An aspartate juts from a helix on the target, its negative charge set beside a patch of small alanines, with an acidic strand to one side and a highly charged loop to the other. The target is the molybdopterin synthase subunit MoaD from an unclassified Nocardiopsis, and the binder is a nanobody of 118 residues. All structures and outcomes here are model predictions, and none has been checked by experiment.

Target sequence: MRVTVHLTSVLRVDAEGATHVPLEVEDGTELRGVLDALAARHPGLDRRIRDEQGALRRYVNVFVDQDECRSVGGLEAPVHDGSDVRLLPSVAGG

Starting nanobody: EVQLVESGGGLVQAGGSLRLSCAASGSISDKSIRRWYRQAPGKQRELVASIYYNGRTYYVDSVKGRFTISRDNAENTLYLQMNSLKPEDTAVYYCWDLNVGYIVIRYWGQGTQVTVSS

Numbering runs sequentially along each chain, without an antibody scheme. The aspartate is the target's Asp36, which forms a salt bridge with the binder's Arg35 and also meets its Trp96 and Leu98. The binder's CDR1 rests on target Ala39 and Ala40, CDR2 lies over Pro43, Asp46 and Arg47, and CDR3 runs along Glu24 to Glu26. Each candidate carries one or more swaps in the binder and is compared with the parent, the best design so far.

The first candidate, G101V in CDR3, gives a predicted loss. Gly101 has no steady contact with the target, yet with valine the model cannot place the binder reliably. Contacts do not explain this; perhaps the loop needs a backbone shape that glycine adopts more easily than a branched residue.

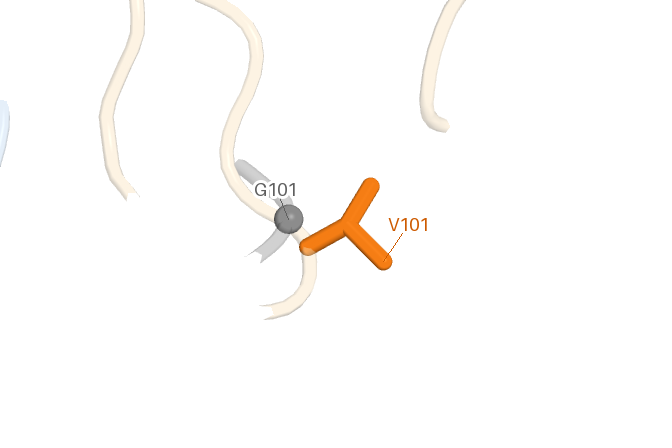
G101V, with no target residue near enough to draw; in close-ups the old side chain is gray, the new one orange and target residues blue. Each close-up shows one of several predicted models, with close polar atoms joined by dashes; the text follows the consensus of the predictions, so the two can differ.

Next door, V100E also brings a predicted loss. Val100 only grazes the target's Ala40 and Arg41. A glutamate might seem a natural partner for that arginine, but no dependable binding position emerges. One possibility is that a charge beside the alanine costs more in lost hydration than it recovers.

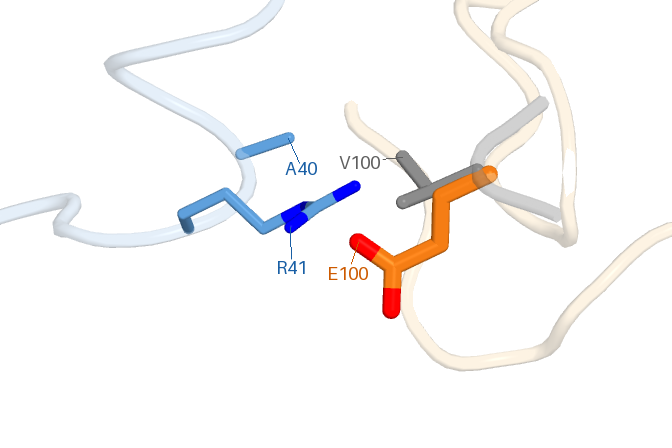
V100E near target Ala40 and Arg41, with the variant overlaid on the parent's pose.

Y53E and Y59L in CDR2, together with I103V in CDR3, amount to a predicted loss. In the parent, Tyr53 leans on the target's Pro43, Tyr59 brushes Glu52, and Ile103 lies along Glu24, Val25 and Glu26. Each swap trims nonpolar surface, and one adds a charge facing an acidic target. The candidate's placement is uncertain, and no single swap can be blamed.

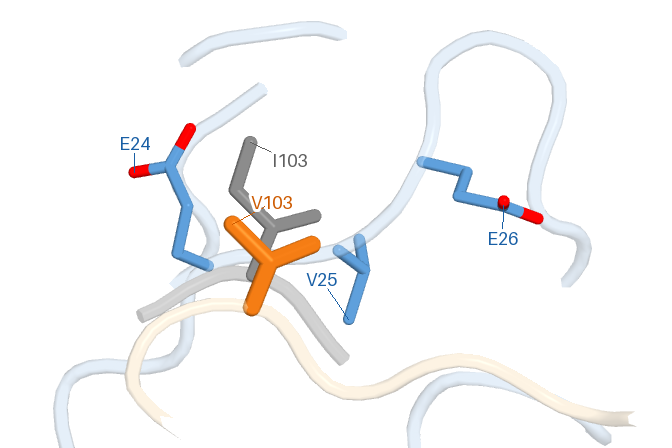
I103V beside target Glu24, Val25 and Glu26.

Combining Y53A, R56V and Y58I in CDR2 yields a predicted gain. Ala53 gives up the contact with target Pro43, and Val56 drops the old arginine's faint contacts with Pro43, Gly44 and Arg47. Position 58 shifts from the target's Arg47 to Glu52. Farther off, the binder's Arg106 exchanges its salt bridge to Glu30 for a backbone hydrogen bond with Glu26. Removing a positive charge near Arg47 may help, though the swaps cannot be separated. All three pass into the new parent.

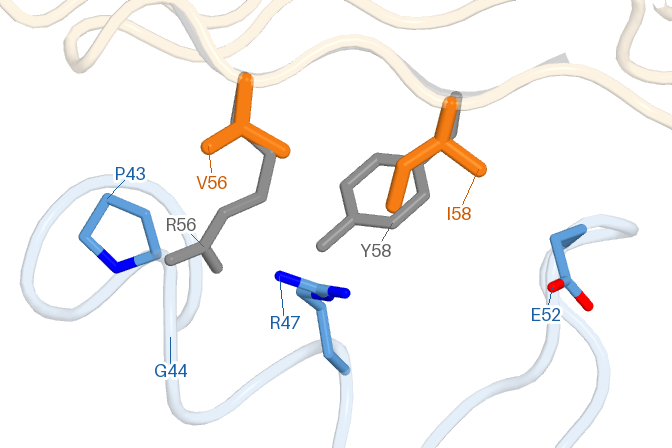
Y58I and R56V among target Pro43, Gly44, Arg47 and Glu52.

With I58L the prediction is essentially unchanged, so the parent keeps its isoleucine. Both side chains rest against the target's Glu52. They are the same size and equally unable to hydrogen bond, which suggests that the position of the branch matters little here.

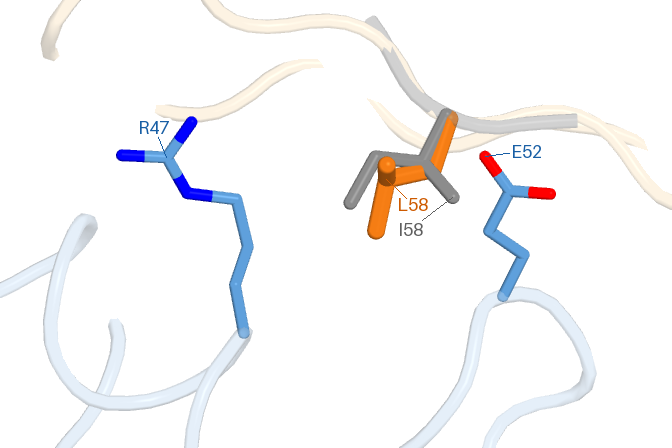
I58L with target Arg47 and Glu52.

The CDR3 pair I103R and I105R produces a large predicted loss. Ile103 covers the target's Glu24 to Glu26, and Ile105 sits against Glu26. Arginines look complementary to those glutamates, but the model finds no convincing arrangement for the complex. The isoleucines probably supply close nonpolar contact and favor an extended backbone, and opposite charge alone seems a poor substitute.

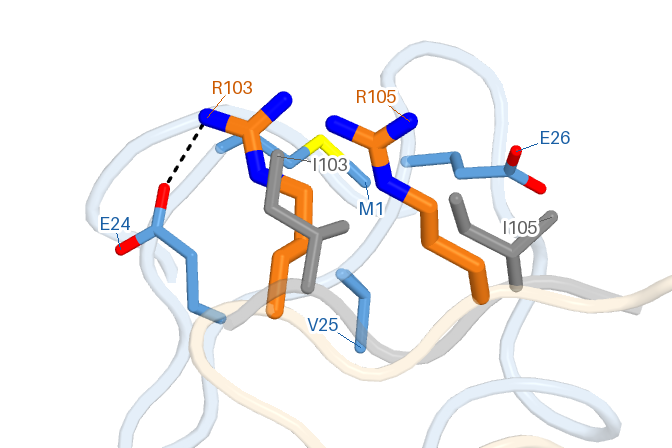
I103R and I105R near target Met1, Glu24, Val25 and Glu26.

For V104S with I105T, the predicted loss is again large. The binder's Val104 makes a backbone hydrogen bond with target Glu24 and touches Ala37, while Ile105 contacts Glu26. Serine and threonine could in principle keep the backbone pairing, yet the binder no longer docks reliably. Small polar side chains likely shelter that pairing less well, although the share of each swap is unknown.

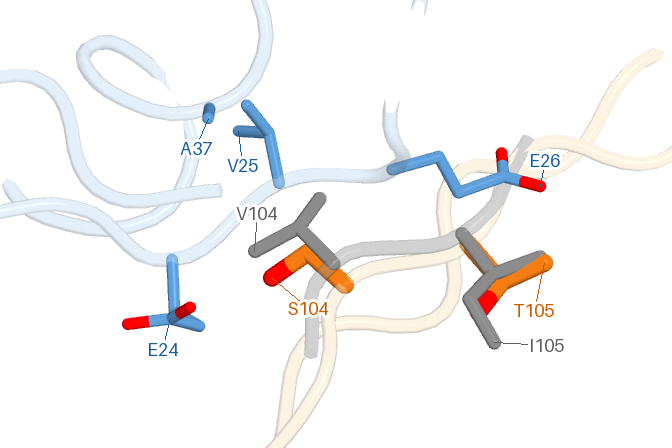
V104S and I105T, overlaid on the parent's pose, with target Glu24, Val25, Glu26 and Ala37.

A candidate carrying I58V in CDR2 and L98F in CDR3 shows a large predicted loss. Ile58 had been touching the target's Glu52, and Leu98 its Asp36; afterward, the placement is too uncertain to assign contacts. A rigid ring may crowd the helix, or valine may fall short of the loop, and this pair cannot tell us which.

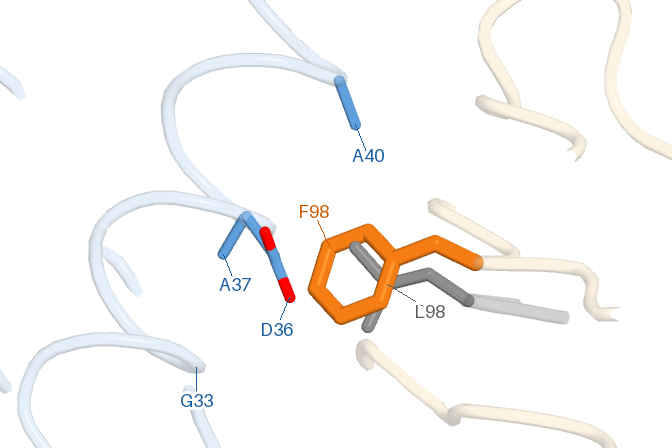
L98F by target Gly33, Asp36, Ala37 and Ala40.

I33V in CDR1 removes a single methyl group, and a large predicted loss follows. Ile33 sits on the target's Ala39 and Ala40, whereas the valine candidate has no well-defined position on the target. Alanines project very little, so the binder presumably has to supply the reach, and valine may be too short.

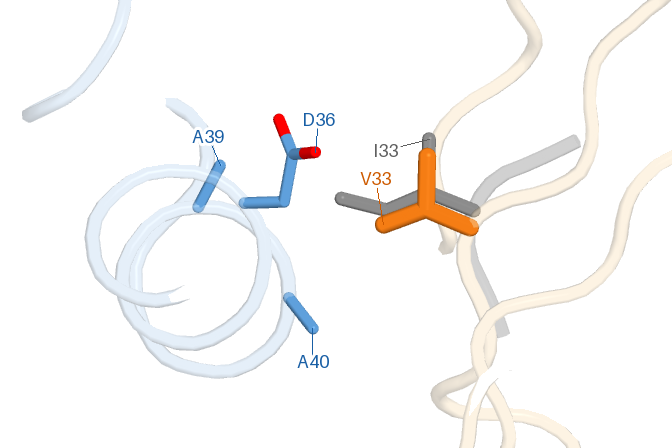
I33V facing target Asp36, Ala39 and Ala40.

On its own, L98M leads to a large predicted loss. Leu98 fits against target Asp36, near the binder's Arg35 salt bridge, and with methionine the model cannot settle on a complex. Since both residues are nonpolar, shape is the likelier issue: this spot appears to suit leucine's compact fork better than a longer side chain.

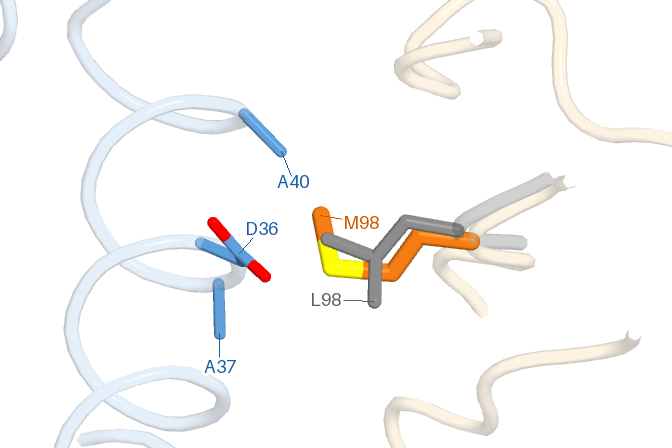
L98M near target Asp36, Ala37 and Ala40.

Back in CDR2, I58R delivers a predicted gain. Where isoleucine reaches only the target's Glu52, arginine lies against both Arg47 and Glu52 and donates a hydrogen bond to the backbone of Arg50. It also comes close to the like charge of target Arg57, but its long stem and polar tip apparently outweigh that cost. Arg58 joins the parent.

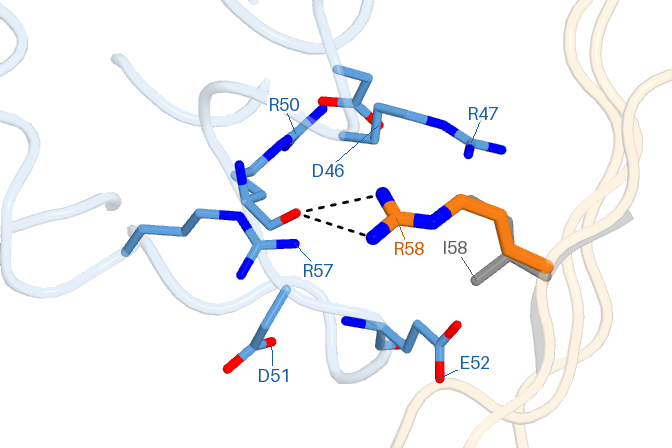
I58R among target Asp46, Arg47, Arg50, Asp51, Glu52 and Arg57.

A predicted gain also comes from V56M in CDR2. Val56 has no lasting contact, while methionine extends to the target's Pro43. A proline ring offers a nonpolar surface, and methionine can plausibly cover it without putting a positive charge near target Arg47, as the original arginine did. Met56 is carried forward.

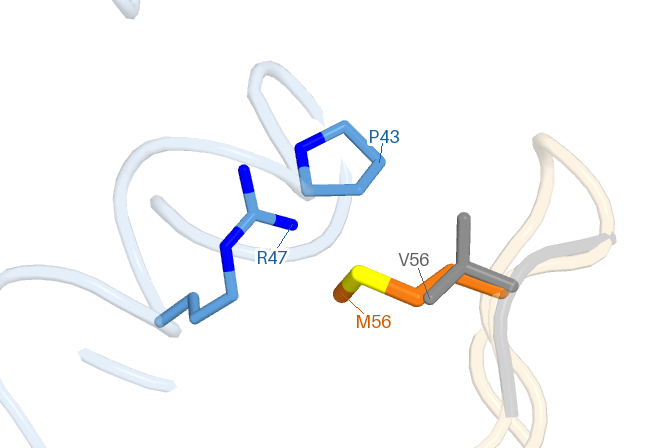
V56M with target Pro43 and Arg47.

Pairing I33L in CDR1 with V104Y in CDR3 results in a predicted gain. Leu33 keeps the contact with target Ala40 and releases Ala39. Tyr104 retains the backbone hydrogen bond to Glu24 and the contact with Ala37, and now reaches Leu23 and Ala40 as well. The binder's Leu98 also picks up Ala37. The ring seems to fill nonpolar space between strand and helix, but neither swap is tested alone. Both enter the parent.

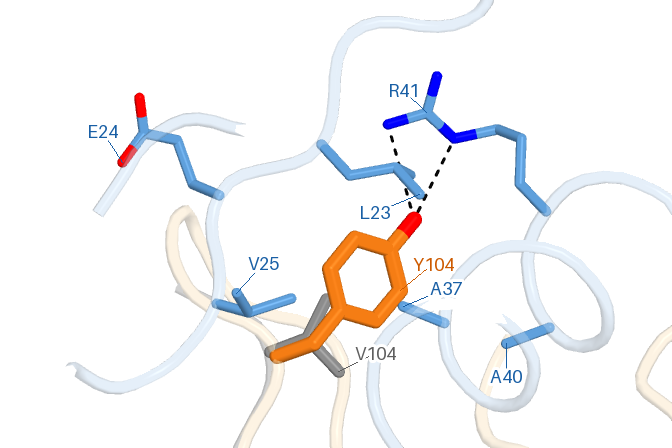
V104Y with target Leu23, Glu24, Val25, Ala37, Ala40 and Arg41.

Y52K in CDR2 plus Y104F in CDR3 causes a large predicted loss. Tyr52 lies against the target's Pro43 and Asp46 and hydrogen bonds to the aspartate, while Tyr104 spans Leu23, Ala37 and Ala40. Lysine could pair with Asp46 but has no ring to lay on the proline, and phenylalanine lacks only a hydroxyl. The first is the more drastic change, yet either could be why the binder loses its defined position.

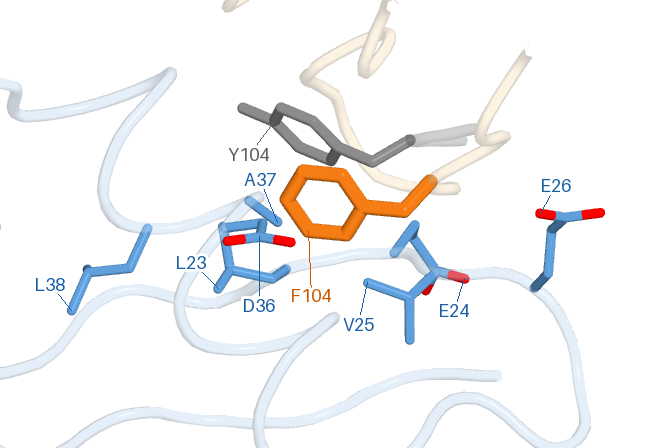
Y104F, overlaid on the parent's pose, with target Leu23 to Glu26 and Asp36 to Leu38.

The single swap Y104P registers a predicted loss. Proline still touches the target's Ala37, but the contacts with Leu23 and Ala40 vanish, along with the backbone hydrogen bond to Glu24. The binder's Leu98 also slips off Ala37. Proline has no backbone NH to donate and little reach, so it probably undermines both jobs of this position.

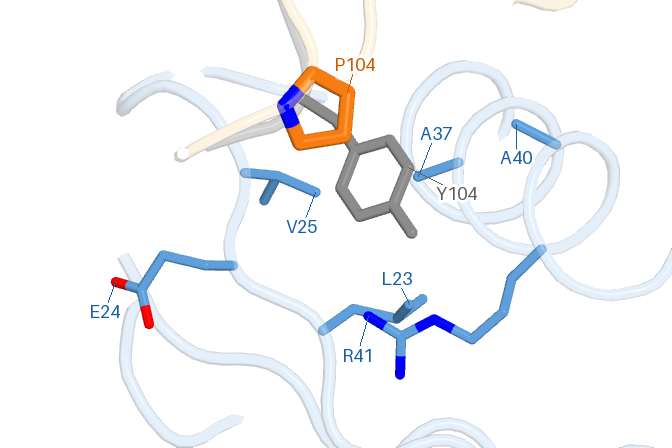
Y104P beside target Leu23, Glu24, Val25, Ala37, Ala40 and Arg41.

Together, Y104I and I105P give a large predicted loss. Both new residues merely skim the target's Glu26. Position 104 loses its hydrogen bond to Glu24 and its contacts with Leu23, Ala37 and Ala40, and the binder's Ile103 leaves Val25. Because the similar valine supports the backbone pairing at 104, a kink from Pro105 is a reasonable suspect, though it is not isolated.

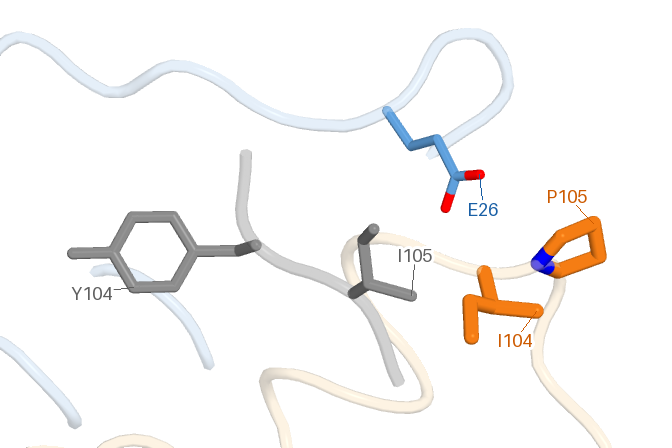
Y104I and I105P near target Glu26, with the parent overlaid on the new pose.

The best design overall is the parent that emerges from I33L and V104Y. It differs from the start by I33L, Y53A, R56M, Y58R and V104Y, and represents a large predicted gain with a confidently modelled interface. In this complex, the binder's Arg58 also forms a salt bridge with target Asp46 and touches Asp51, Arg106 again pairs with Glu30, and framework residues Leu47 and Val60 meet Gln53.

Final nanobody: EVQLVESGGGLVQAGGSLRLSCAASGSISDKSLRRWYRQAPGKQRELVASIYANGMTRYVDSVKGRFTISRDNAENTLYLQMNSLKPEDTAVYYCWDLNVGYIYIRYWGQGTQVTVSS

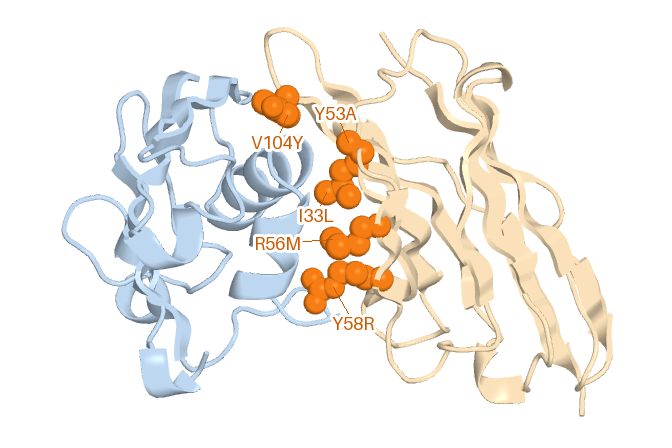
The whole final complex, with the target pale blue, the binder pale orange and side chains that differ from the start shown as orange spheres.

Along the target's Leu23 to Glu26, the predictions favor an extended CDR3 with isoleucines at 103 and 105 and a residue at 104 whose backbone can pair with Glu24. In the best design that residue is tyrosine, which also reaches the helix. Around target Asp36 and its alanines, they favor keeping the binder's Arg35, Trp96 and Leu98, with a side chain the size of leucine or isoleucine at 33. Toward target Pro43, Asp46 and the charged loop, they favor tyrosine at 52, methionine at 56 and arginine at 58, while a ring at 53 appears dispensable.

The predictions argue against shortening position 33, reshaping Leu98, replacing Gly101 with valine, or putting proline or small polar residues into the CDR3 stretch that follows the strand. They also discourage adding charge simply because an opposite charge lies nearby. The added charge they favor, at 58, comes with close side-chain contact and a specific hydrogen bond.